A tryptophan stands out at this site, set among arginines, lysines and histidines on a largely helical surface of the target, an RNA polymerase sigma factor of the sigma-70 family. The binder is a nanobody, numbered sequentially along its chain rather than by an antibody scheme. Every structure and outcome here reflects how a computer model sees the interface, and none is a measurement.

Target: MKVKEYLHQAYRLDKRIQSDIEEMECLREMAASVSSPSWDEKVQTSRSTDAKFVRCLERIMDLERKINAEVDNLVALKEQIRCVINEVEDTDERMVLRYRYVHNFTWEQIGDELNADRTTVYRWHNAALNHVTLPENPIKI

Starting nanobody: QVQLQESGGGLVQAGGSLRLSCAASGSDISSDDMGWYRQAPGKQREFVAISDEFDTDYAGSVKGRFTISRDNAKNTVYLQMNSLEPEDTAVYYCNVIDGGGAYWGQGTQVTVSA

The first trial puts threonine in place of the binder's Glu53 (CDR2) and tyrosine in place of Gly99 (CDR3). Glu53 forms a salt bridge with target Arg12, while Gly99 grazes Leu129 and Asn130. The pair is predicted to impair binding severely, and no reliable complex emerges. Losing the bridge is a plausible cause, though the replacements are not separated here.

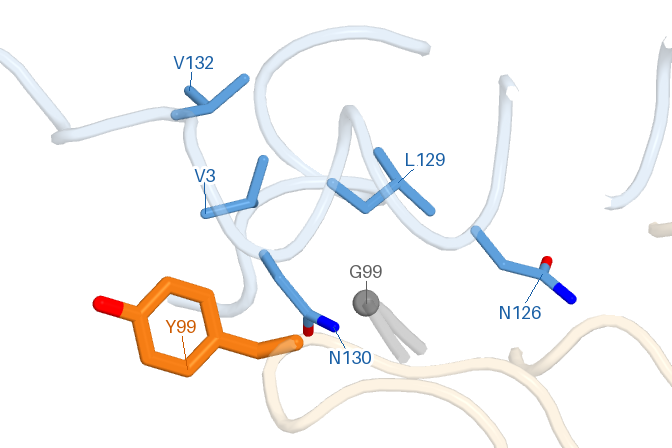
Tyrosine in place of Gly99 near target Asn126, Leu129 and Asn130, with the old side chain gray, the new one orange and target residues blue. Here and below, any dashes link polar atoms that lie close in one sampled model; only those that persist from model to model count as bonds in the text.

Next come glutamate in place of Asp52, asparagine in place of Tyr58 and leucine in place of Gly100. Asp52 rests against target His8 and bridges to Arg100; the other two brush target Arg118 and Asn130, respectively. Predicted binding is impaired. The variant cannot be placed with confidence, so contacts offer no explanation.

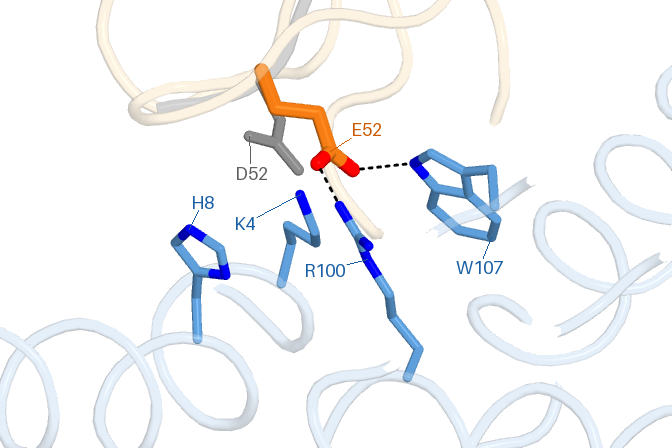
Glutamate in place of Asp52, among target Lys4, His8, Arg100 and Trp107.

Serine in place of the binder's Gly100, at the edge of target Asn130, is then tried alone. It leaves predicted binding essentially unchanged. Serine makes the same glancing contact, so this position probably contributes little with either small residue.

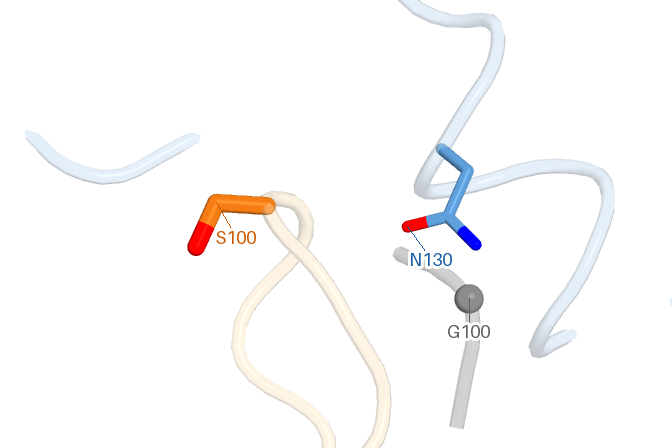
Serine in place of Gly100, beside target Asn130.

In CDR1, asparagine goes in place of Asp28, which has a backbone hydrogen bond with target Lys2. No real change in binding is predicted. The bond persists, and the binder's Ser27 adds one to Lys2, suggesting that the charge at 28 is dispensable. The starting design remains the parent sequence.

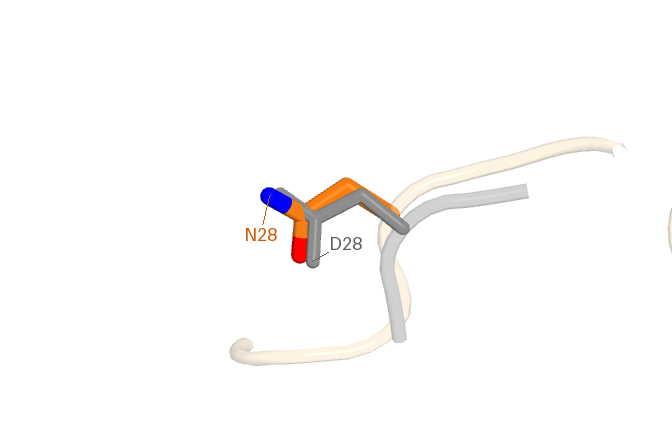
Asparagine in place of Asp28, with no target residue near enough to draw.

The following trial has glutamine in place of Asp33 and glycine in place of Asp52, the salt-bridge partners of target Lys4 and Arg100. Together they are predicted to impair binding. No dependable arrangement is found; removing both acids may leave this basic patch poorly matched.

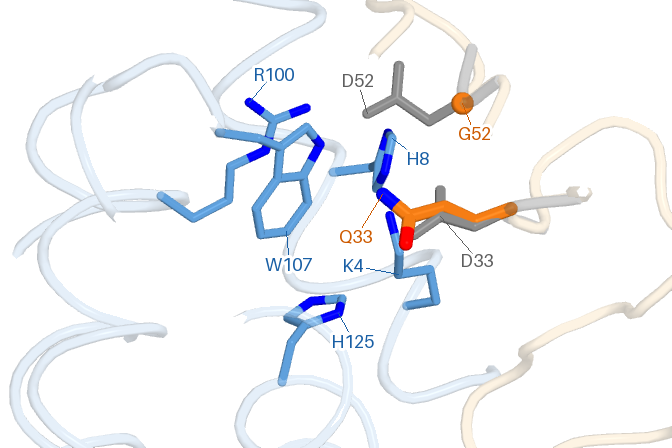
Glutamine in place of Asp33 and glycine in place of Asp52, near target Lys4, His8, Arg100 and His125.

Glutamine in place of Phe54 alters a CDR2 residue that lies against target His8, Tyr11 and Arg12. This is predicted to improve binding. Gln54 keeps Tyr11, reaches Arg100 and hydrogen-bonds to the backbone of target Asn104 and Phe105. An amide can satisfy exposed backbone groups as a phenyl ring cannot, which likely explains the gain. The variant becomes the parent sequence.

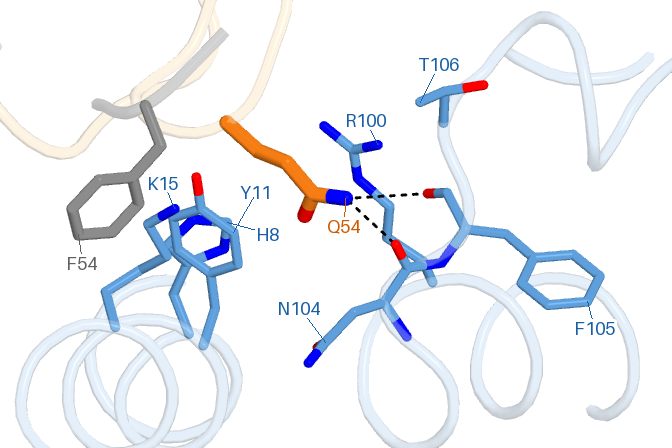
Glutamine in place of Phe54, with target Tyr11, Arg100, Asn104 and Phe105.

Next door, tyrosine goes in place of Asp55, which bridges to target Arg100, touches Thr106 and hydrogen-bonds to the Trp107 backbone. The prediction is for impaired binding. Tyr55 lies along all three residues and keeps the backbone bond, but the salt bridge is gone. The binder's Gln54 also loses its bond to Asn104, and its Lys63 comes near the like-charged target Arg118. Extra surface apparently does not make up for the charge.

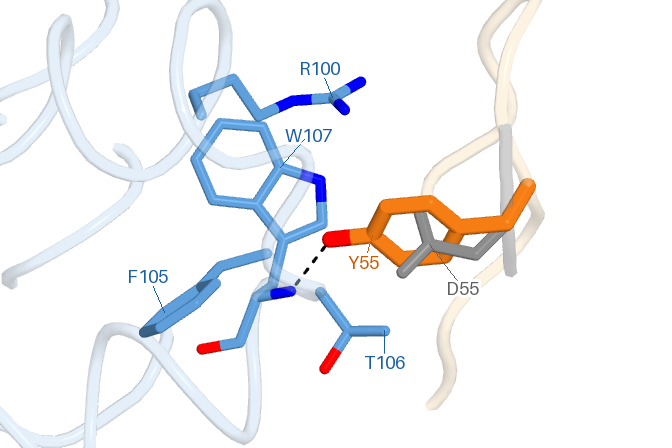
Tyrosine in place of Asp55, beside target Arg100, Thr106 and Trp107.

Tyrosine in place of Gly99 returns by itself, where the glycine skims target Val3, Leu129 and Asn130. Predicted binding holds about level, and the parent sequence stays. Tyr99 leans on target Lys2 and hydrogen-bonds to it without evident benefit. This points to Thr53 as the trouble in the first trial, although the parent sequence has since changed.

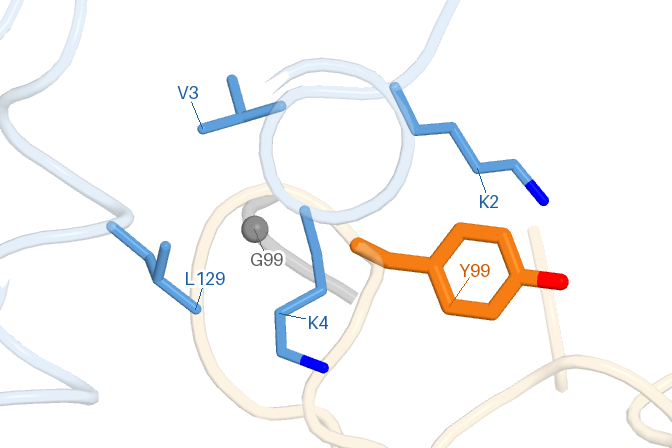
Tyrosine in place of Gly99, near target Lys2, Val3, Lys4 and Leu129.

Glutamate is tried in place of Asp55, the partner of target Arg100, Thr106 and the Trp107 backbone. Binding is predicted to improve, and Glu55 joins the parent sequence. It keeps the salt bridge and backbone bond while lying along all three residues, and the binder's Asp52 gains a hydrogen bond to Trp107. The longer acid seems to supply the contact that tyrosine offered without giving up the charge.

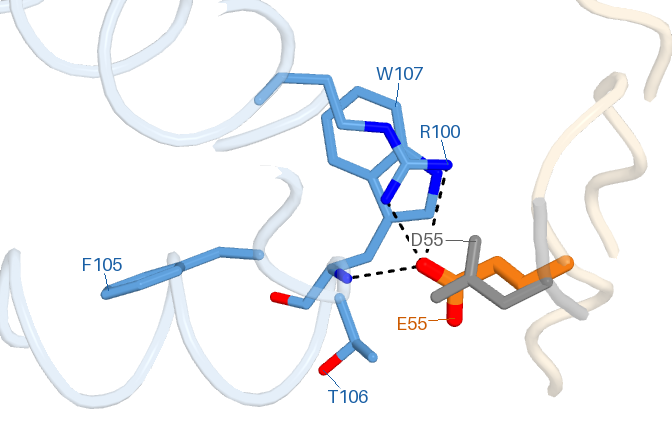
Glutamate in place of Asp55, beside target Arg100, Thr106 and Trp107.

Tyrosine in place of Ser31 enlarges a CDR1 residue in faint contact with target Lys4, Glu5 and Arg12. The predicted effect on binding is negligible, and serine stays. The ring settles against Glu5 and Arg12, while contacts in the binder's CDR2 are both gained and lost, perhaps cancelling out.

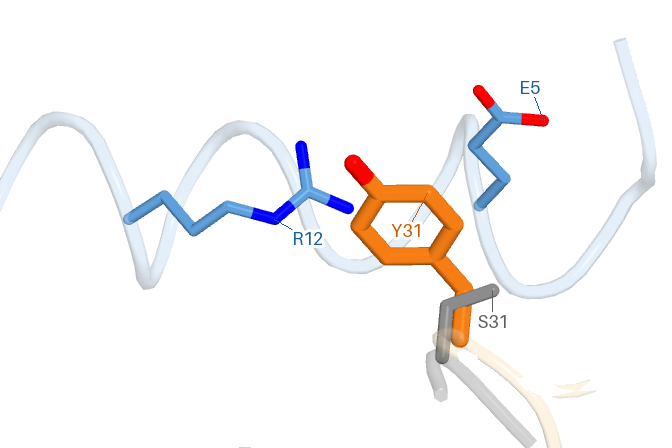
Tyrosine in place of Ser31, with target Glu5 and Arg12.

One trial combines asparagine in place of Asp33, aspartate in place of Tyr58 and alanine in place of Ile97. Asp33 bridges to target Lys4 and hydrogen-bonds to His125, Tyr58 has no lasting contact, and Ile97 rests on Asn126 and Leu129. The set is predicted to improve binding and is carried forward. Asn33 lies against Lys4 and His125, Asp58 stays free of the target, and Ala97 retains only Asn126. The binder's Asp52 trades its Trp107 bond for a bridge to Lys4, which may cover for the lost acid. No single replacement can be credited.

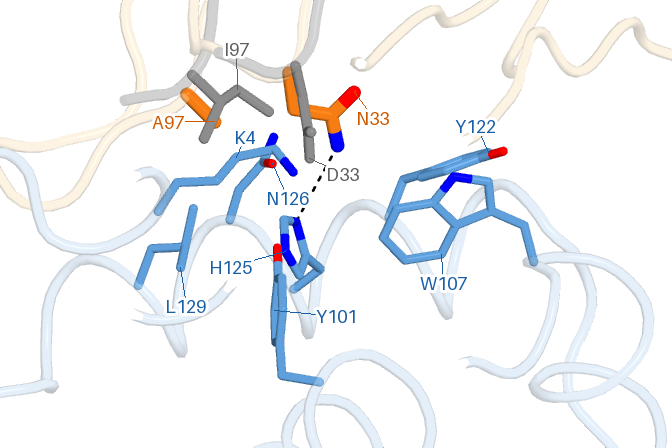
Asparagine in place of Asp33 and alanine in place of Ile97, near target Lys4, His125, Asn126 and Leu129.

Glutamate in place of Asp28 then accompanies aspartate in place of Ala97, at the backbone bond with target Lys2 and the contact with Asn126. Here the replacements are predicted to impair binding. Both contacts survive, so they explain little; one possibility is the cost of shielding a carboxylate at 97 from water without a positive partner.

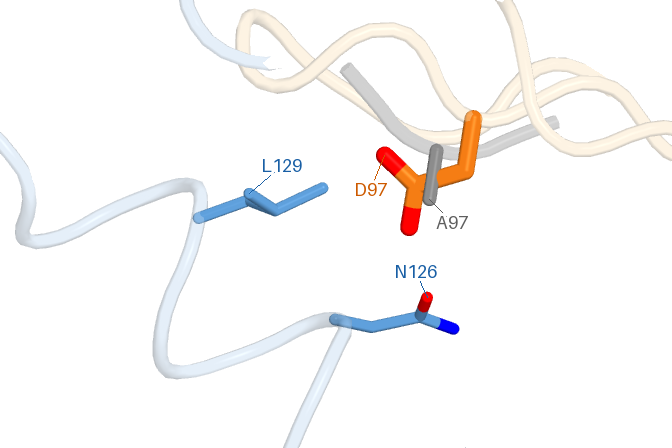
Aspartate in place of Ala97, beside target Asn126 and Leu129.

Another trial has glutamine in place of Asp52, aspartate in place of Glu53 and valine in place of Gln54. Asp52 bridges to target Lys4 and Arg100, Glu53 bridges to Arg12, and Gln54 bonds to His8 and the Asn104 backbone. A large impairment of binding is predicted. The nanobody shifts: Gln52 moves against target Trp107 and Tyr122, Asp53 pairs with Arg100, and Val54 loses steady contact. The binder's Glu55 also stops resting on Arg100 and Thr106. The loop's polar network appears to come apart.

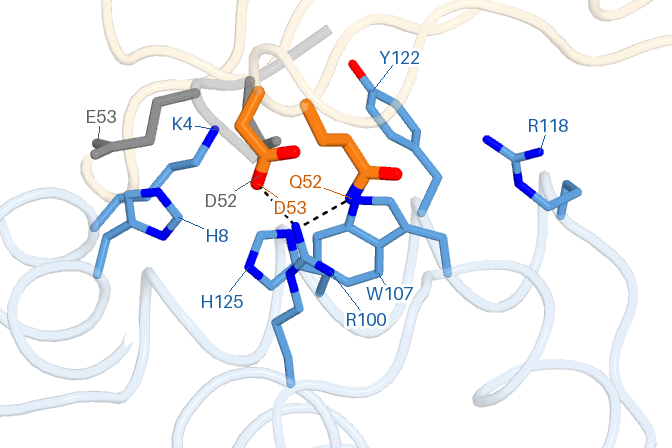
Glutamine in place of Asp52 and aspartate in place of Glu53, among target Lys4, Arg100, Trp107 and Tyr122.

Phenylalanine in place of Asp52 and leucine in place of Glu53 alter the same partners of target Lys4, Arg100 and Arg12. Predicted binding is heavily impaired, with no trustworthy complex. Hydrophobic side chains probably leave those positive charges uncompensated.

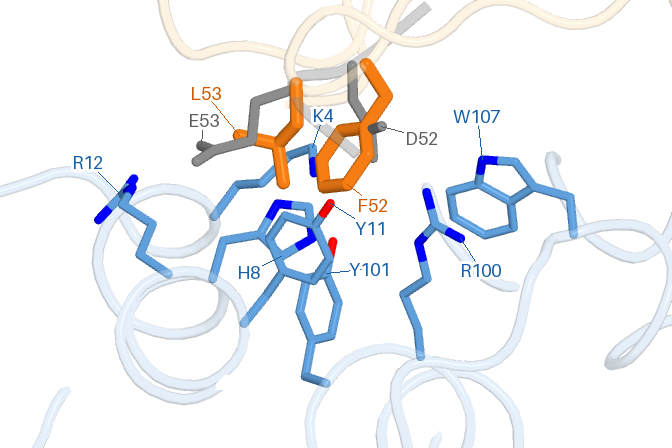
Phenylalanine in place of Asp52 and leucine in place of Glu53, near target Lys4, His8, Arg12 and Arg100.

In CDR3, asparagine goes in place of Asp98 and aspartate in place of Ala102. Asp98 lightly touches target Lys2 and Leu129, and Ala102 grazes Asn126. The pair is predicted to improve binding and is kept. Asn98 lies against Lys2, and its backbone hydrogen-bonds to that of target Val3 and Lys4. Asp102 stays peripheral, while the binder's Gly101 gains a backbone bond with target Asn130. A better-seated loop may be the reason, though neither replacement is isolated.

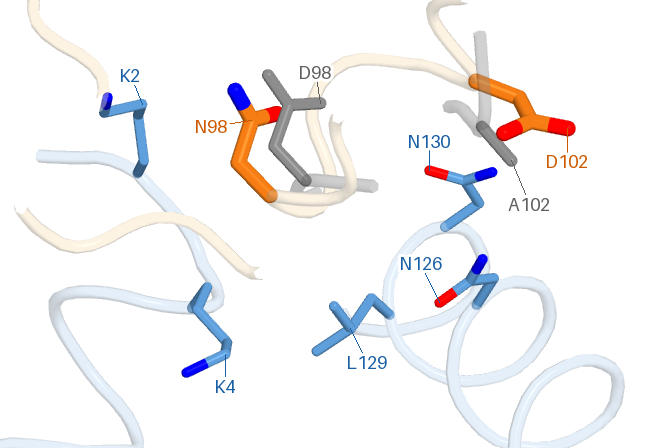
Asparagine in place of Asp98 and aspartate in place of Ala102, near target Lys2, Lys4, Asn126 and Asn130.

This design is the best overall, with a confidently modelled interface and much better predicted binding than the start. It carries Asn33, Gln54, Glu55, Asp58, Ala97, Asn98 and Asp102.

Final nanobody: QVQLQESGGGLVQAGGSLRLSCAASGSDISSDNMGWYRQAPGKQREFVAISDEQETDDAGSVKGRFTISRDNAKNTVYLQMNSLEPEDTAVYYCNVANGGGDYWGQGTQVTVSA

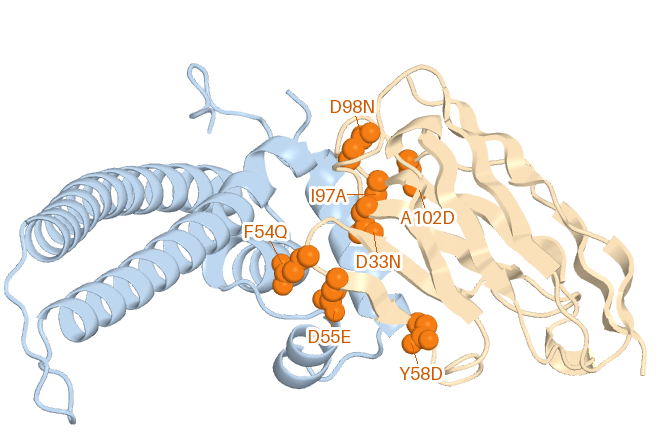
The whole final complex, target pale blue and binder pale orange, with side chains that differ from the start as orange spheres.

The predictions favor an acidic, hydrogen-bonding CDR2: Asp52 for target Lys4 and Arg100, Glu53 for Arg12, an amide at 54 for the backbone of Asn104 and Phe105, and a long acid at 55 for Arg100 and Trp107. The support at 54 and 55 comes from single replacements, and that at 52 and 53 only from combinations. The binder's Asp32 and Asp57, never varied, pair with target Lys2 and Arg118, while its Phe47 and Ile50 cover Tyr122. As parts of groups, asparagines at 33 and 98 and alanine at 97 are also favored. Aromatic bulk at binder positions 31 and 99 brings no predicted gain. The changes to avoid are removing or resizing the acids at 52 and 53, putting rings at 54 or 55 and, less certainly, introducing an acid at 97.